# Reshaping a minibinder against an Hpt domain

A glycine in one helix of the target, an Hpt domain protein from Methanomethylovorans, left a spot with no side chain where a strand of an 84-residue minibinder could lie close. Every structure here, and every verdict on whether a mutation helped, hurt or left binding alone, came from computation rather than measurement.

Target sequence: MEKTQIEEAALILERPPEPLIFDKKGLLERTMNDEKLAKDLIAIFLIEMSECLKELSMYMERRDFNNISYYAHKIKGASANIGGMALSSSAAKMEKAAIECEYNKIATIMPDIEKQFYVLTNHIKEV

Starting binder: SEEERLRLRVGPFTLDAYRDPDGDEVIDITADDDDDDDDDVIEFTIATDDGVVIIIFPANDAARDALKAFLRELVERLLRRRRQ

Predicted structure:
């Protein structure tokens, strides 16, 4: 128990800020302040992510790491595009865990992804 | 194979479509008379039932209206396909 554990403790003390649940400003900037375009992008996102989460869950049961990585990648990119930065961050962790074939990490991350998608949809609807 | 790259001209724009190393379809849009090497771009990532599409286009006023129209048409097509 030496330098590495001290370095890990220091990182915990300097914890970075949490990613935003919904970065509306970023979405509006990317859509050039076109509210209709932003709404339509959100509509596509909600439909496609619902399917992506079902597929992700199915491939986790099969331990199909390639497809887990694929759908995590899809969630990561689409979430960032609409400003779902917290969901995007969790999806990036799952993509990495799937590439490394670390099933226990994947299983730990999946509830976070499901929760953050649910929370994101509530933020979008109440704005 | 030839599925790697497609290049089209649409008015003053060149659309360069290809698949990136992550397997995403990329549509890179550039303007012919863009002599500003600022290289600021806007990147859209859209999940579809066939995969991920990344659209990259210049972040300048000259291209803005045409690119909004292109994006609106694409998004409307994707929504129409999914409503059923």
């Amino acid at each position: 128990m030496e330098k590495t554990q001290i370095e890990e403790a220091a990182l915990i003390l300097e914890r970075p800020p949490e990613p935003l649940i919904f970065d509306k400003k970023g979405l509006l900037e990317r859509t050039m302040n076109d509210e209709k375009l932003a709404k339509d992008l959100i509509a596509i996102f909600l439909i496609e992510m619902s399917e992506c989460l079902k597929e992700l869950s199915m491939y986790m049961e099969r331990r199909d790491f390639n497809n887990i990585s694929y759908y995590a990648h899809k969630i990561k990119g689409a979430s960032a595009n609409i400003g779902g930065m917290a969901l995007s961050s969790s999806a990036a962790k799952m993509e990495k865990a799937a590439i490394e074939c670390e099933y226990n990490k994947i299983a730990t991350i999946m509830p976070d992804i499901e929760k953050q998608f649910y929370v994101l949809t509530n933020h979008i609807k109440e704005v | 194979s030839e599925e790697e790259r497609l290049r089209l001209r649409v008015g003053p724009f060149t659309l360069d479509a290809y698949r990136d190393p992550d397997g995403d379809e990329v549509i890179d849009i550039t303007a012919d008379d863009d002599d500003d090497d600022d290289d600021d771009v806007i990147e859209f990532t859209i999940a579809t039932d066939d995969g991920v599409v990344i659209i990259i286009f210049p972040a300048n006023d000259a291209a803005r209206d045409a690119l909004k129209a292109f994006l609106r048409e694409l998004v409307e097509r994707l929504l129409r396909r999914r409503r059923q």

The binder's fourth strand crossed that glycine, target G77, and together with the following loop made backbone hydrogen bonds to target N81, K74 and E48. The binder's helix covered the target's nonpolar L37, L41 and I44. Each step below mutated the baseline, meaning the best design up to that point, and mutations always refer to the binder.

## The fourth strand and its loop

Step 1, A47P, scored above the starting design and became the baseline. The alanine had rested against target K74, whereas proline contacted target E48, M49 and A78. Binder E43 and G51 gained backbone hydrogen bonds to target R30 and K74, respectively, although some packing against target R30, M32 and L37 disappeared. The proline ring may have both filled space and steadied the strand.

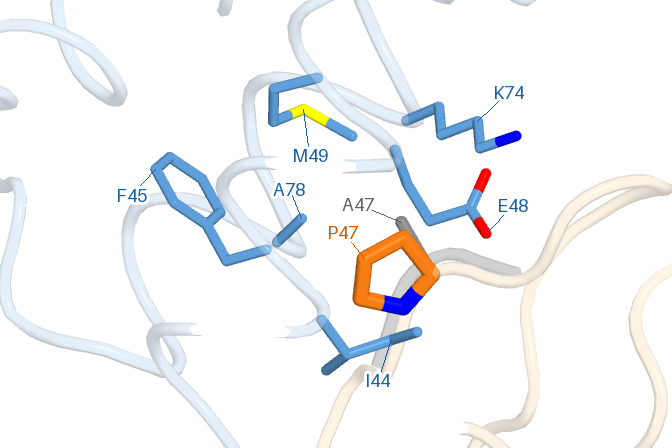
A47P is shown with the old side chain in gray, the new one in orange, and target residues including E48, M49, K74 and A78 in blue. Dashes in these pictures mark polar contacts in a single prediction; the text goes by what most predictions agree on, which may be fewer bonds.

Step 2, T45N, ranked lower and was dropped. Both residues lay against target G77 and made a backbone hydrogen bond to target N81, so the contacts did not explain the loss. Threonine, which branches next to the backbone, may simply have suited a strand better.

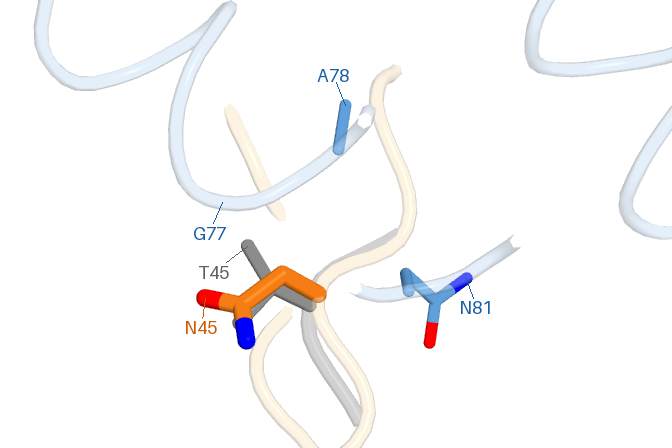
T45N is shown beside target G77, A78 and N81.

In step 3, I46L scored far below the baseline. Isoleucine had packed against target L41, which leucine only grazed, and the backbone hydrogen bonds gained in step 1 vanished. New packing elsewhere did not compensate. Since these side chains are equal in size and similarly nonpolar, the position of the branch probably mattered.

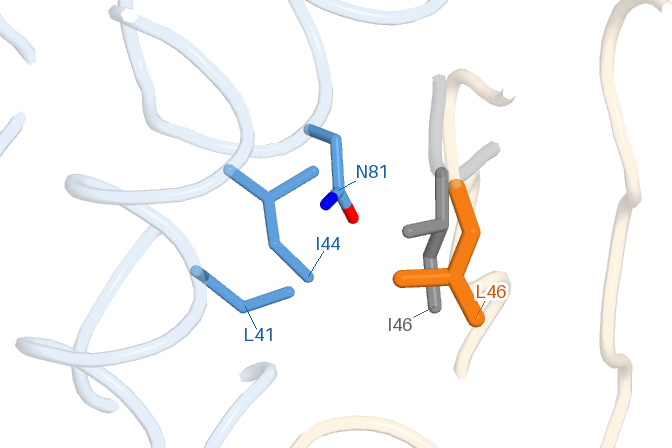
I46L is shown with target L41, I44 and N81.

With D49F, step 4 was predicted to bind worse. The loop kept its backbone hydrogen bond to target E48, but the ring found no packing partner, and binder E43 lost its bond to target R30. Aspartate often suits tight turns, and a large nonpolar group may have been a poor substitute.

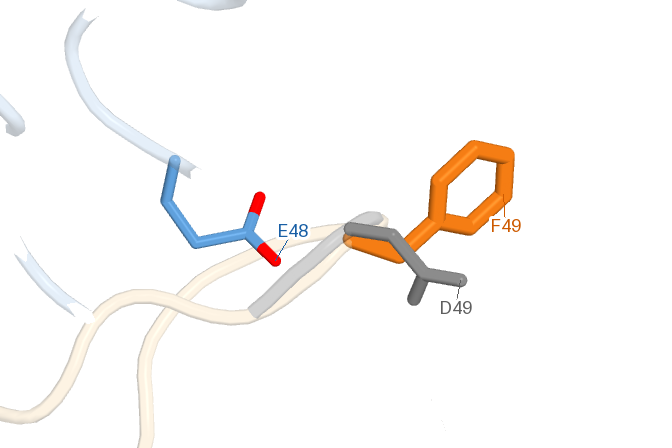
D49F is shown next to target E48.

## The rim of the site and the sheet behind it

Step 5, E76D, ranked about level with the baseline and was not kept. On the binder's helix, glutamate had formed a salt bridge with target K36 while sitting near the like-charged target D40. The shorter aspartate lost the bridge and stayed near D40, suggesting that the bridge contributed little.

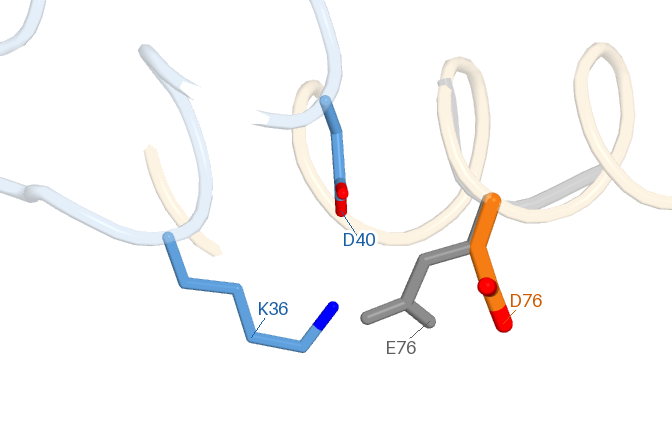
E76D is shown with target K36 and D40.

Step 6, I29V, ranked higher and joined A47P in the baseline. Neither residue at this third-strand position touched the target consistently. Elsewhere, binder I42 regained contact with target R30, and binder R72 lost contact with target L37. The smaller side chain may have let the fold settle differently, but the contacts offered no direct explanation.

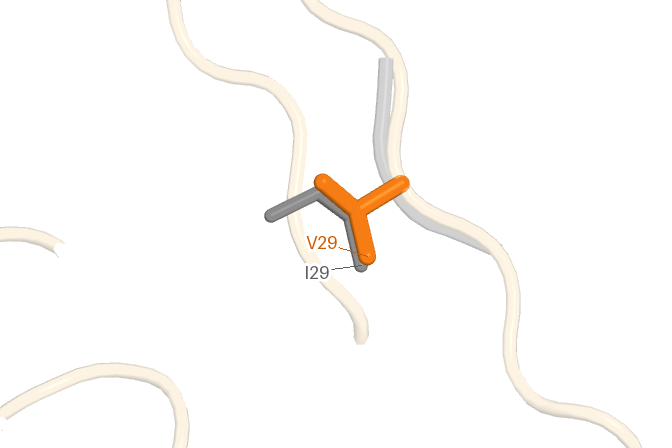
I29V is shown with no target residue close enough to be drawn.

E43A, in step 7, was predicted to bind far worse. This fourth-strand glutamate had made a backbone hydrogen bond to target R30, while alanine merely brushed target R30 and N81. Alanine has the same backbone groups, so the effect was probably indirect, perhaps through the positioning of the strand.

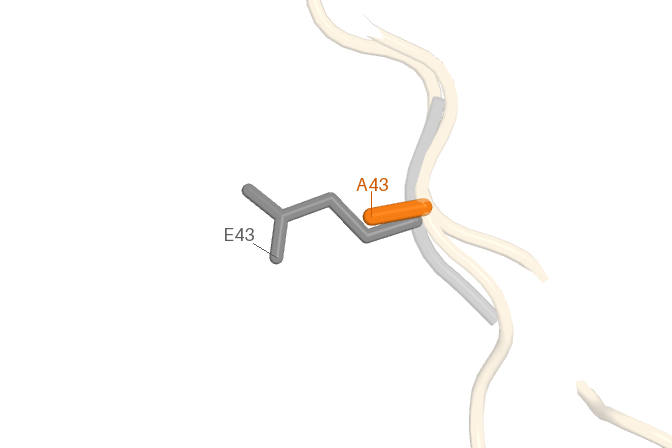
E43A is shown with no target residue near enough to appear.

Step 8 tried K68L, which scored below the baseline. From the binder's helix, lysine had reached M32 and D34 in a target loop, and leucine kept only the M32 contact. Lysine plausibly suited this mixed patch by offering a hydrocarbon stem to the methionine and a positive tip near the aspartate.

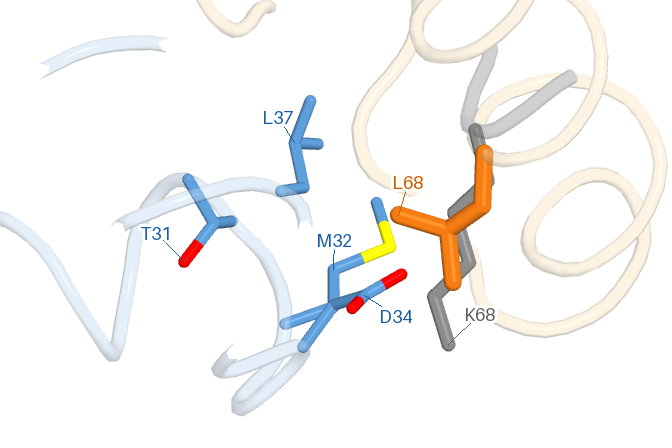
K68L is shown with target T31, M32, D34 and L37.

## The helix tip and the nonpolar patch

Step 9 combined F13L and R82A, and the pair scored above the baseline, so both were carried forward. Binder position 13, in the second strand, had no steady target contact before or after. Near the helix tip, alanine gave up arginine's salt bridge to target E48 but lay against target I47 and E48.

Meanwhile, binder F44 gained contact with target T31 and L37, and binder I46 with target I44. Binder D22 and D24 lost interactions with target H73, as did binder L78 with target I44. Closer seating of the fourth strand may have outweighed these losses, though neither mutation could be credited alone.

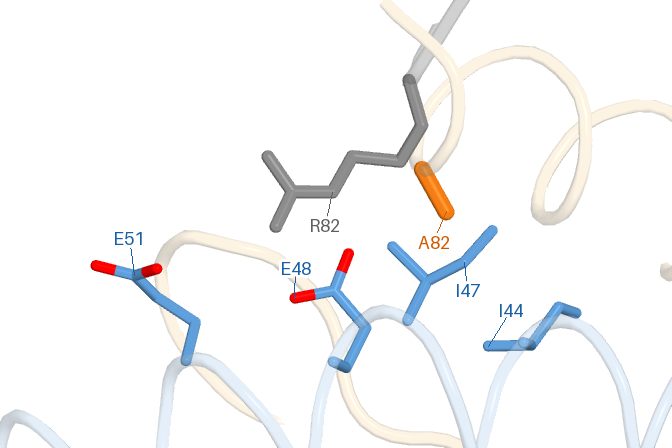
R82A is shown with target I44, I47, E48 and E51.

In step 10, F44L left the ranking about the same and was not adopted. The fourth-strand phenylalanine had spanned target R30, T31, L37 and L41. Leucine retained only L41, while binder F57 picked up target M32. The ring's wider reach was apparently dispensable.

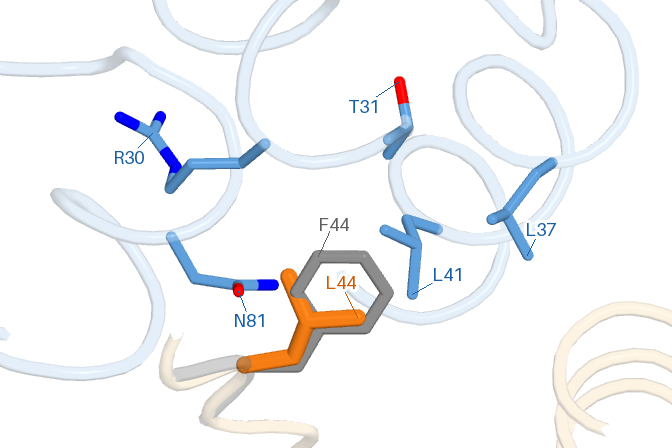
F44L is shown among target R30, T31, L37, L41 and N81.

Step 11 paired F44L with A62R and scored on a par with the baseline, which stayed in place. Leucine touched target R30 and L41 this time, but still missed the ring's other partners. At binder position 62, in a loop, neither alanine nor arginine made lasting contact, so the added charge seemed to have nothing to engage.

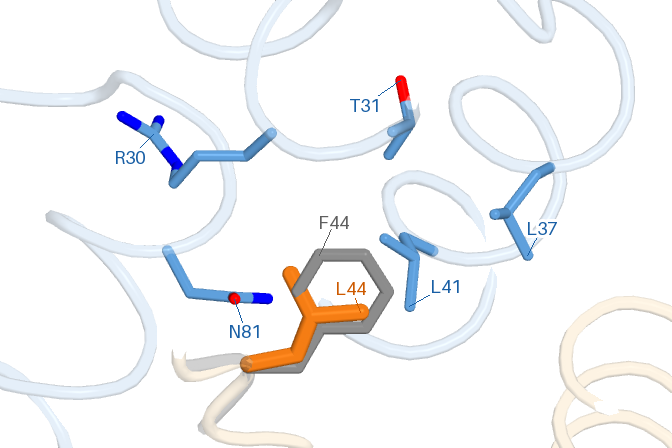
F44L from step 11 is shown with target R30, T31, L37, L41 and N81.

Step 12, A82V, ranked lower. Valine kept alanine's contacts with target I47 and E48 and added target I44, so more contact did not mean a better prediction. Valine is less suited to helices than alanine, and it may also have crowded the tip.

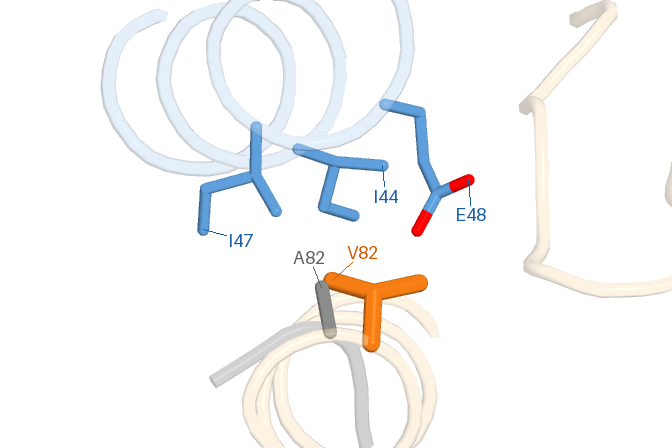
A82V is shown against target I44, I47 and E48.

## Around the target's glutamates

Together, F44L and D49K scored about the same as the baseline in step 13, and neither was kept. Leucine again covered only target R30 and L41. In the binder's loop, lysine formed a salt bridge with target E48 in place of aspartate's backbone hydrogen bond, but the design showed no net gain.

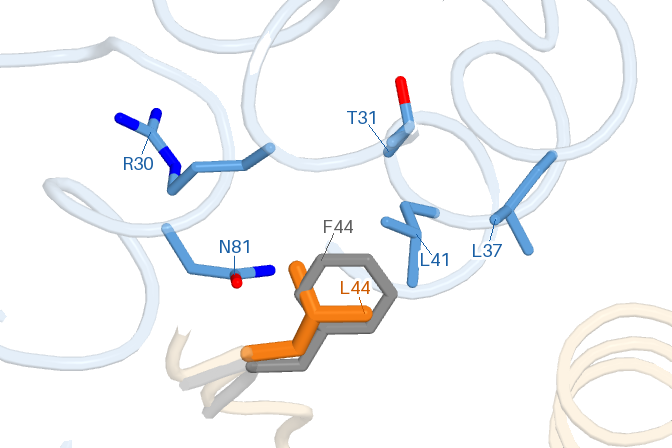
F44L from step 13 is shown with target R30, T31, L37, L41 and N81.

Step 14, I42R with F44L, made little difference to predicted binding and left the baseline standing. On the fourth strand, arginine preserved isoleucine's packing against target R30 and added a hydrogen bond to the backbone of target E29, while leucine touched target R30 and L41. A bond at the rim competes with water, which may have limited its worth.

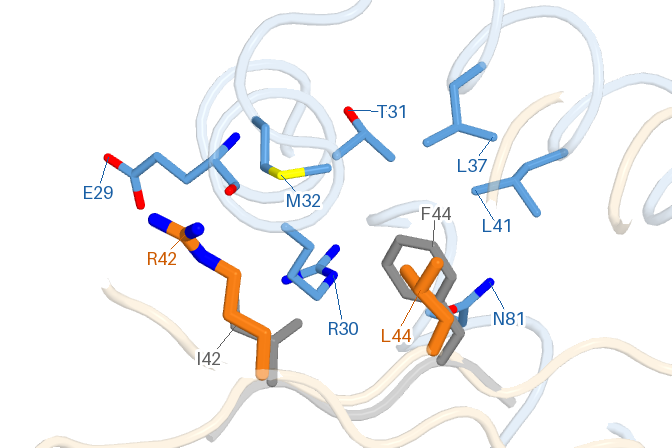
F44L and I42R are shown with target residues including E29, R30, L37 and L41.

Step 15 tested D49K alone, and it was predicted to bind worse. Here lysine kept the backbone hydrogen bond to target E48 without forming a salt bridge, and binder F44 traded contact with target L37 for target N81. Both single replacements thus pointed to a preference for aspartate in this loop, although step 13 suggested that the cost depended on the surrounding sequence.

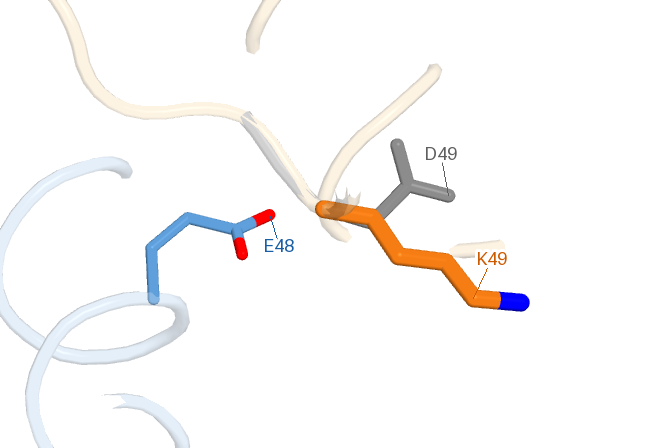
D49K is shown next to target E48.

In step 16, L78R ranked far lower than the baseline. Both residues at this helix position only skimmed target I44. However, binder F44 lost target R30 and T31, and binder I46 lost target L41, while hydrogen bonds appeared at target Y70 and H73. The charge may have disturbed the binder's own packing and shifted the strand.

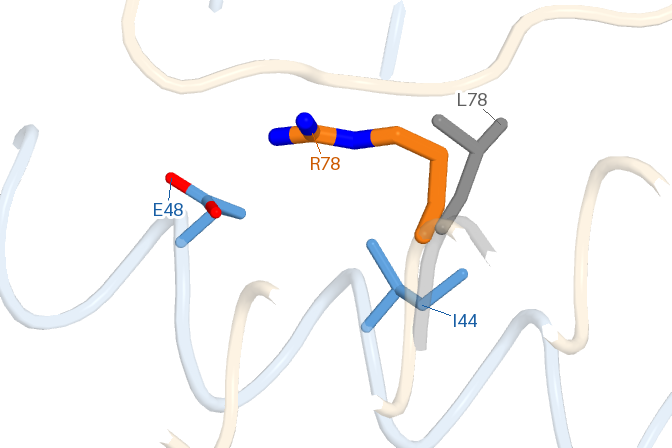
L78R is shown with target I44 and E48.

## The interface as a whole

The best design came from step 9, carried F13L, I29V, A47P and R82A, and scored far above the start, with a confidently predicted interface.

Final binder: SEEERLRLRVGPLTLDAYRDPDGDEVIDVTADDDDDDDDDVIEFTIPTDDGVVIIIFPANDAARDALKAFLRELVERLLRRARQ

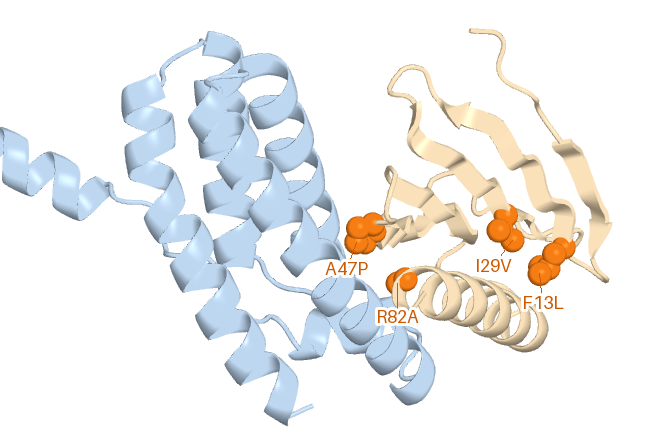
The final complex is shown with the target in pale blue, the binder in pale orange, and side chains that differ from the start as orange spheres.

The predictions favored a strand held by backbone hydrogen bonds and closely fitted side chains: threonine at binder position 45 over target G77, isoleucine at 46 against target L41 and I44, and proline at 47 beside target M49 and A78. Binder position 44 accepted either phenylalanine or leucine, while E43 and D49 were best retained. On the binder's helix, nonpolar L71, V75 and L79 covered the target's hydrophobic patch, though they were never varied. Lysine was preferred to leucine at 68, and alanine to valine at 82.

Behind the interface, the predictions favored valine at binder position 29, and added positive charges brought no gain anywhere they were tried. The changes they most strongly disfavored were leucine at binder position 46, alanine at 43 and arginine at 78, each of which came with lost contacts along the fourth strand.